The site on this target, an LCCL domain-containing protein from the Colletotrichum acutatum species complex, posed the problem of covering a largely nonpolar surface that spans helix, strand and loop while accommodating the charged groups scattered across it. The starting binder was a helical miniprotein of 90 residues.

Target sequence: MAAPATKTIADLNGKWVMNKTLSDSPEPALALQGIGWMTRKAVGLATVTLDVKQYTAPPSPPGSGTEPVTHFDIDQFATAGLKGTTEKRCVDNEWREHSDWMFGSVRGQSRWMTLAEIEDEFLKKGWLEGDAEATGPDGKAHLYSHVESIDNGWTASQIWGFQTVEGERRYTRNVLVQKGGKRVEIRLVYDYLP

Starting binder: QNEKKERRKQENRFIMLTLIYIKILIENNSLSEEEEDRVQFELEQLRKKFKRYLKEEGEESEEERKIEKKLLKIIEELLRMLKKIMKKRQ

All structures and binding outcomes here were computed, not measured. Each design was made from the baseline, the best binder up to that point, and compared with it. Replacements were carried forward only where stated.

## Design 1: position 14

With F to Y at position 14, predicted binding went down. In the binder's first helix, F14 had packed against target A42, V43 and W101. The tyrosine hydrogen-bonded to target T39 and the G36 backbone, and the pose shifted. Accommodating the hydroxyl may have cost more than those bonds returned.

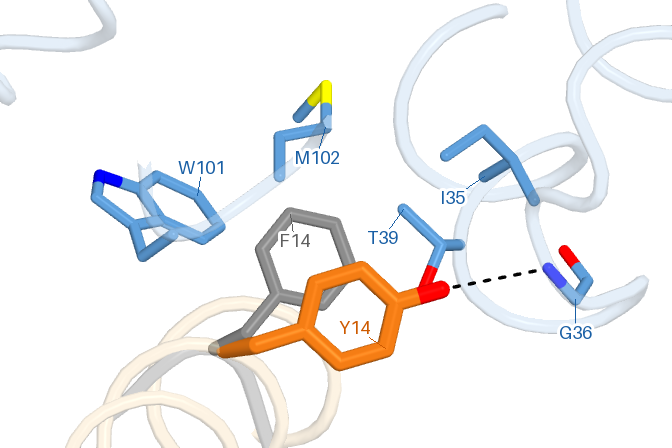
F to Y at position 14 near target G36, T39 and W101, with the old binder overlaid on the new pose, the old side chain gray, the new one orange and target residues blue. Only one of the repeated predictions is pictured each time, with dashes for its possible hydrogen bonds; only those that persist from model to model count as bonds in the text.

## Design 2: position 29

N to D at position 29 appeared inconsequential for predicted binding. Neither side chain at this loop position made steady contact with the target, so the added charge probably had little to act on.

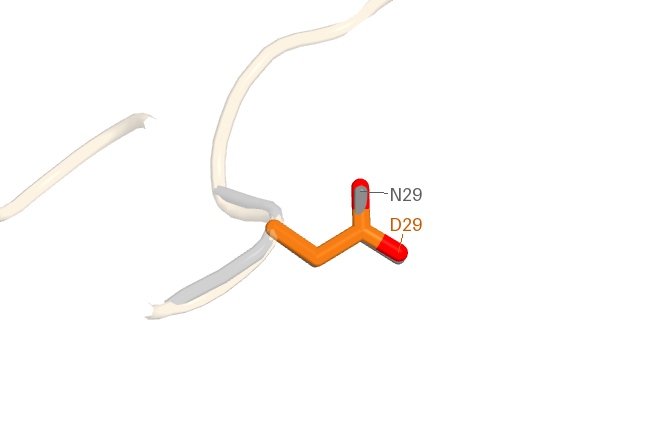
N to D at position 29, with no target residue close enough to draw.

## Design 3: positions 42 and 46

With E to A at position 42 and L to M at position 46, predicted binding came out far weaker, and no reliable pose emerged. In the second helix, E42 had hydrogen-bonded to the backbone of target W37 and M38, while L46 only grazed that methionine. Alanine cannot make those side-chain bonds, a plausible cause, though neither replacement was tested alone.

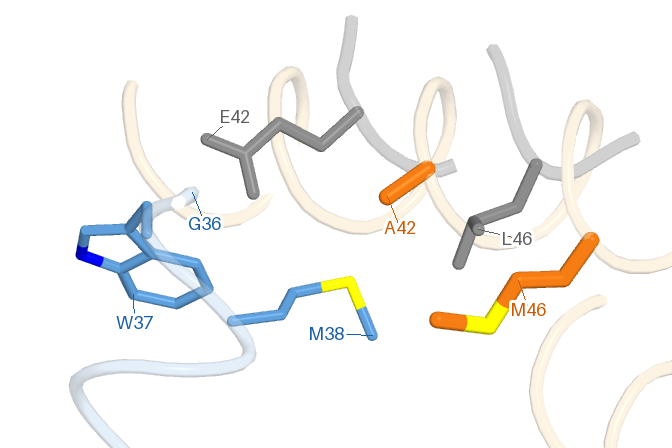
E to A at position 42 and L to M at position 46, by target G36, W37 and M38.

## Design 4: positions 10 and 39

With Q to E at position 10 and V to M at position 39 in place, modelled binding was stronger. Q10 had hardly reached the target, whereas E10 lay against target D100 and W101 and hydrogen-bonded to the W101 backbone. The methionine, like the valine, packed on target W37 and M38. The pose shifted, bringing binder F14 onto target G84 and T85. Credit could not be divided, and both replacements entered the baseline.

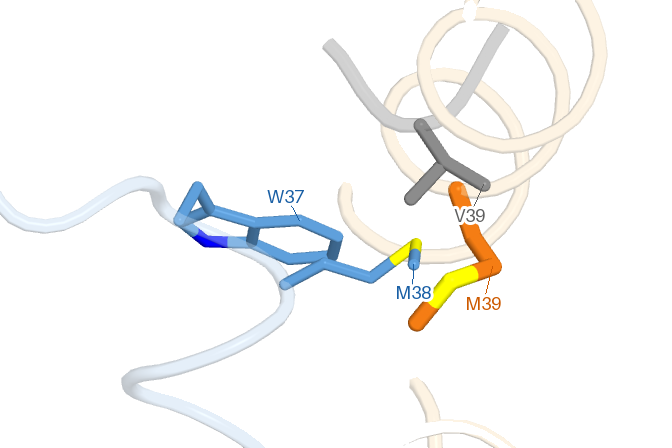
V to M at position 39, beside target W37 and M38.

## Design 5: positions 11 and 31

For E to W at position 11 and L to Q at position 31, the predicted consequence was a large loss of binding. E11 had hydrogen-bonded to target W101, and L31, in a loop, had brushed target K41. Tryptophan may have crowded the interface, but without a dependable pose the cause stayed uncertain.

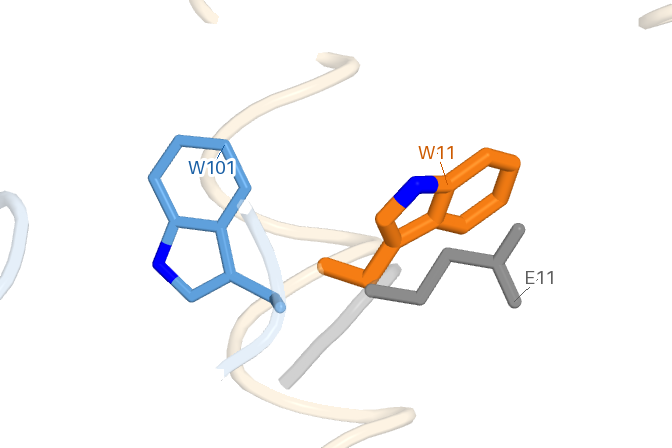
E to W at position 11, beside target W101.

## Design 6: positions 35 and 39

After E to G at position 35 and M to Q at position 39, predicted binding fell steeply. Binder E35 had formed a salt bridge with target K41, and M39 had covered target W37 and M38. The complex could no longer be placed with confidence. The lost charge pair, the more polar glutamine and glycine's tendency to loosen helices could all have contributed.

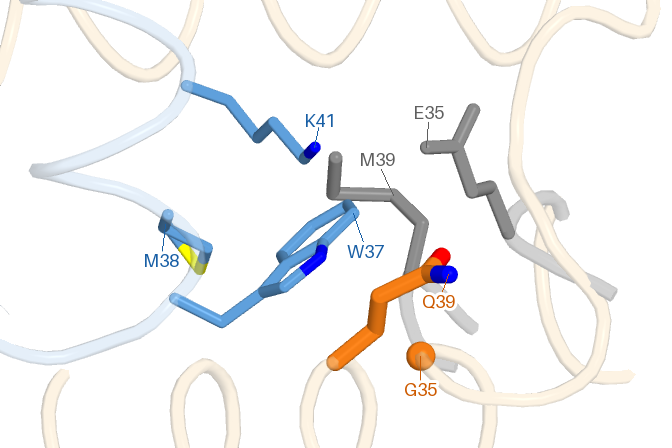
E to G at position 35 and M to Q at position 39, by target W37, M38 and K41.

## Design 7: position 25

L to D at position 25 appeared highly detrimental to predicted binding. The leucine, in the first helix, had packed against target K41 and L45. Aspartate gained a salt bridge to the lysine, but binder I24 lost contact with target L45. The charge pair apparently could not make up for the nonpolar cover.

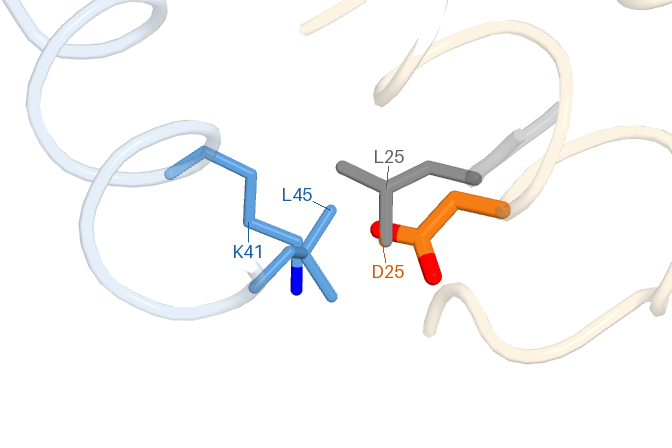
L to D at position 25, beside target K41 and L45.

## Design 8: position 7

With R to L at position 7, predicted binding came out about equal to the baseline. The arginine had hydrogen-bonded to target S99 and lain against D100 and W101, whereas leucine only skimmed W101. Binder F14 picked up target M102, perhaps offsetting the loss.

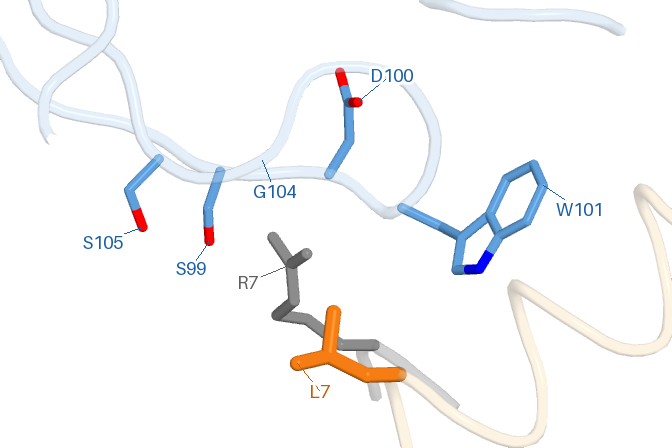
R to L at position 7, near target S99, D100 and W101.

## Design 9: position 18

With T to I at position 18 in place, computed binding was stronger. Threonine, midway along the first helix, had touched target M38 and A42. Isoleucine kept both and also reached T39 and W101, probably filling this mostly nonpolar hollow better. It joined the baseline.

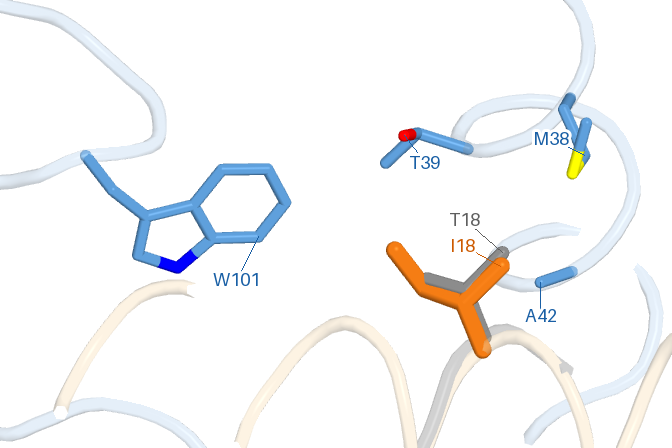
T to I at position 18, among target M38, T39, A42 and W101.

## Design 10: position 21

Y to M at position 21 made no real difference to predicted binding. The tyrosine had packed on target A42, L45, A46, A78 and T79 and hydrogen-bonded to T79. Methionine gave up that bonding and the A78 contact but kept the rest, suggesting that nonpolar reach mattered more than the hydroxyl.

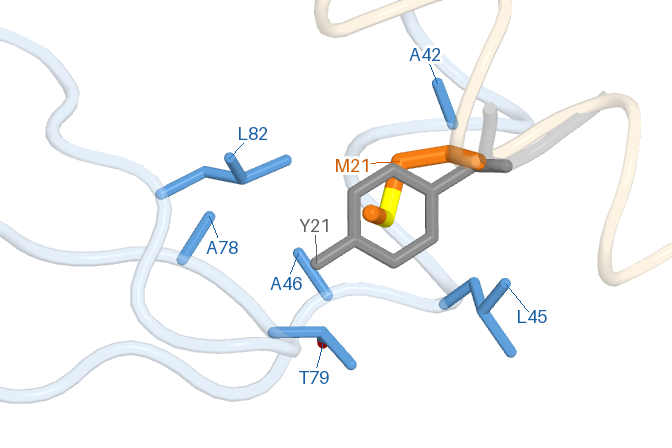
Y to M at position 21, among target A42, L45, A46, A78 and T79.

## Design 11: positions 18 and 42

With I to T at position 18 and E to M at position 42, predicted binding dropped sharply. Threonine lost target T39 and W101, undoing the gain of design 9. Methionine packed on target W37 and M38 as the glutamate had, so contacts did not reveal its share.

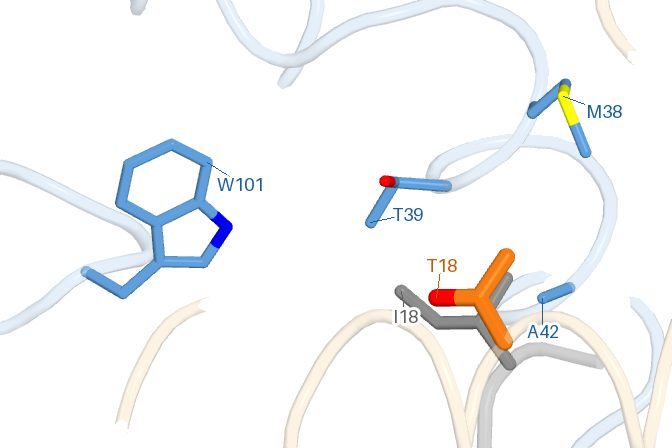
I to T at position 18, among target M38, T39, A42 and W101.

## Design 12: position 11

E to K at position 11 appeared neutral for predicted binding. In this baseline the glutamate only grazed target W101, and lysine found no lasting partner. Charge here seemed to matter little.

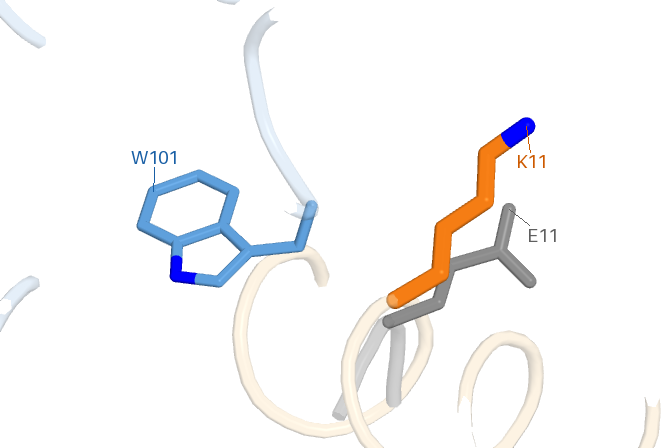
E to K at position 11, near target W101.

## Design 13: position 25

With L to D at position 25, now on the baseline carrying I18, predicted binding came out weaker. Aspartate again paired with target K41, and binder I24 again lost target L45, reinforcing the inference that this spot suited a nonpolar side chain.

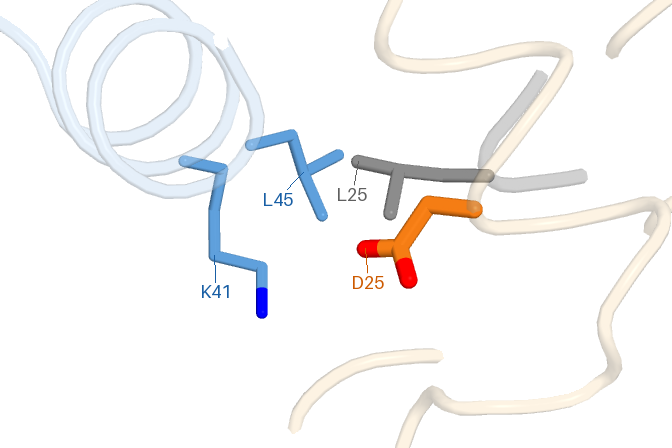
L to D at position 25, beside target K41 and L45.

## Design 14: positions 18 and 38

With I to L at position 18 and R to H at position 38 in place, modelled binding was weaker. Of isoleucine's target partners, leucine kept only M38, while histidine rested on target W37 as arginine had. This pointed to side-chain shape at position 18, although the histidine could not be ruled out.

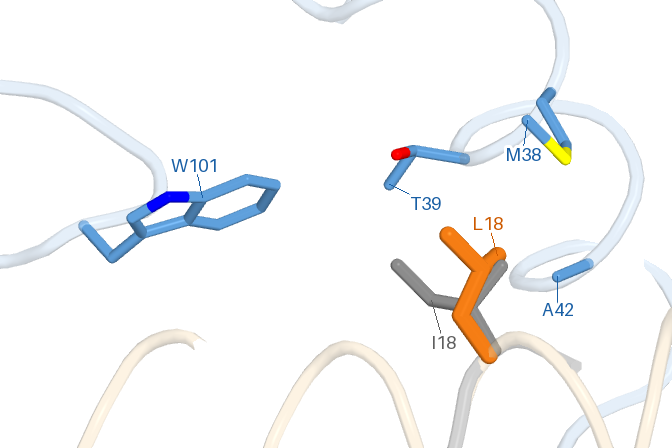
I to L at position 18, near target M38, T39, A42 and W101.

## Design 15: position 7

For R to L at position 7, retried on the baseline carrying I18, the predicted consequence was a gain in binding. Here arginine had made only glancing contact with target S99. Leucine packed on target D100, while binder F14 and I15 gained target M102 and W101, respectively. Unlike in design 8, there was no hydrogen bond to sacrifice, which may explain the difference. L7 entered the baseline.

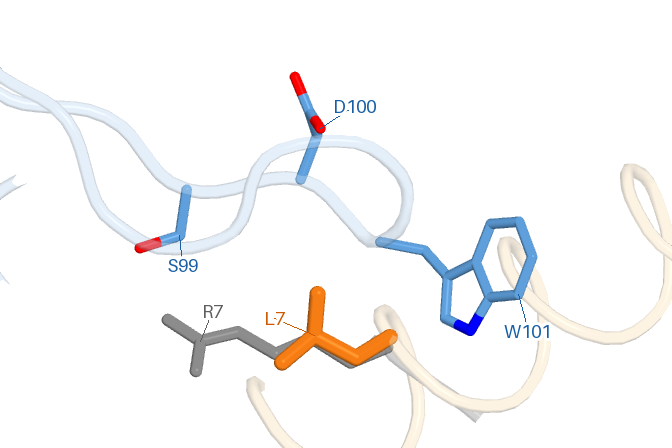
R to L at position 7, near target S99, D100 and W101.

## Design 16: positions 21 and 68

After Y to I at position 21 and E to A at position 68, predicted binding went down substantially. Isoleucine retained only target A42, and binder I18 and L25 lost target M38 and K41, respectively. Position 68, in the third helix, had no steady target contact either way, so position 21 was the likelier cause, though an effect on the fold remained possible.

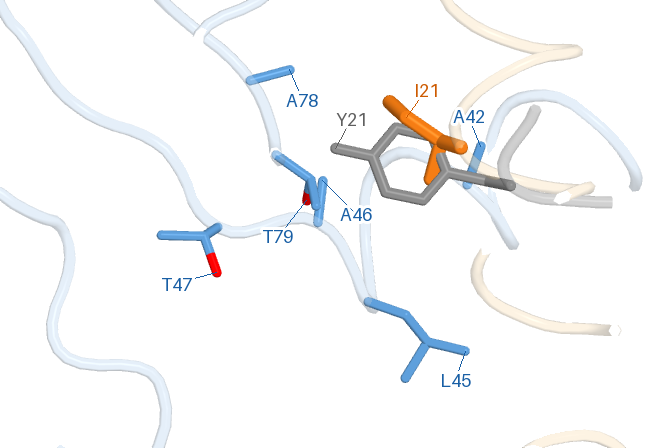
Y to I at position 21, near target A42, L45, A46, A78 and T79.

## Design 17: positions 21 and 38

Y to I at position 21 with R to I at position 38 appeared detrimental to predicted binding. I21 reached target A42 and L45 but missed A46, A78 and T79, while I38 kept the arginine's contact with target W37. Neither was tested alone, but isoleucine seemed too short for a gap that tyrosine and methionine both spanned.

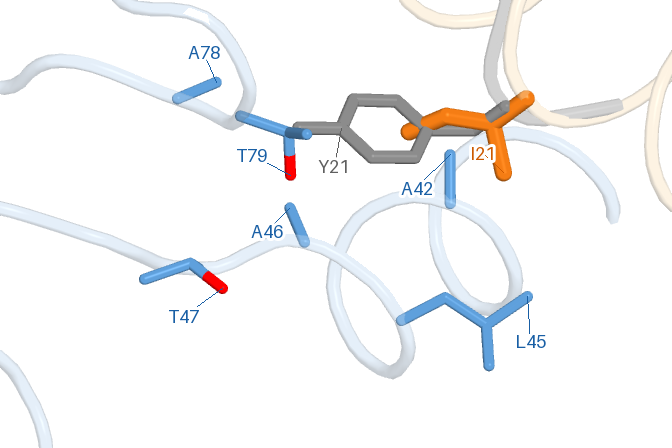
Y to I at position 21, near target A42, L45, A46, A78 and T79.

## Design 18: position 17

With L to A at position 17, predicted binding came out weaker. Leucine had packed on target A78 and L82, and alanine kept only L82. Binder F14 also lost target G84 and T85, suggesting that the leucine helped seat the first helix against the strands.

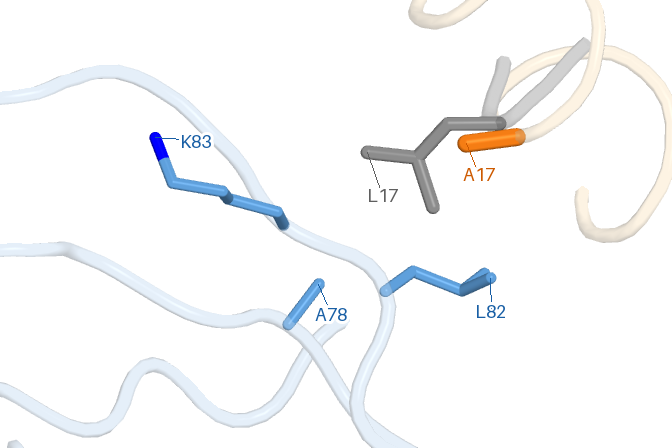
L to A at position 17, near target A78, L82 and K83.

## What the target wants

The best binder was design 15, with a confidently modelled interface and far better predicted binding than the start. It carried R to L at position 7, Q to E at position 10, T to I at position 18 and V to M at position 39.

Final binder: QNEKKELRKEENRFIMLILIYIKILIENNSLSEEEEDRMQFELEQLRKKFKRYLKEEGEESEEERKIEKKLLKIIEELLRMLKKIMKKRQ

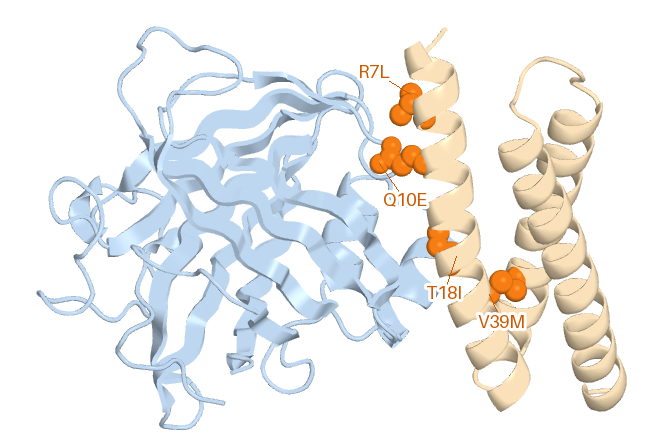
The whole final complex, with the target pale blue, the binder pale orange and side chains that differ from the start as orange spheres.

The predictions favored a largely nonpolar face on the binder's first helix: F14 against target W101, L17 against A78 and L82, I18 between M38 and W101, and L25 over K41 and L45. Position 21 called for a long side chain, tyrosine or methionine, reaching target T79. Leucine at position 7 helped only once I18 was present.

On evidence from paired replacements, they also favored E10 at the target's W101 backbone, M39 and E42 against its W37 and M38, and E35 paired with its K41. Binder positions 11 and 29 tolerated a change of charge.

The predictions argued against a hydroxyl on F14, a small residue at position 17, threonine at 18, aspartate at 25 and, less certainly, leucine at 18 or isoleucine at 21. Overall, they favored well-fitted nonpolar packing over a new hydrogen bond or salt bridge gained at its expense.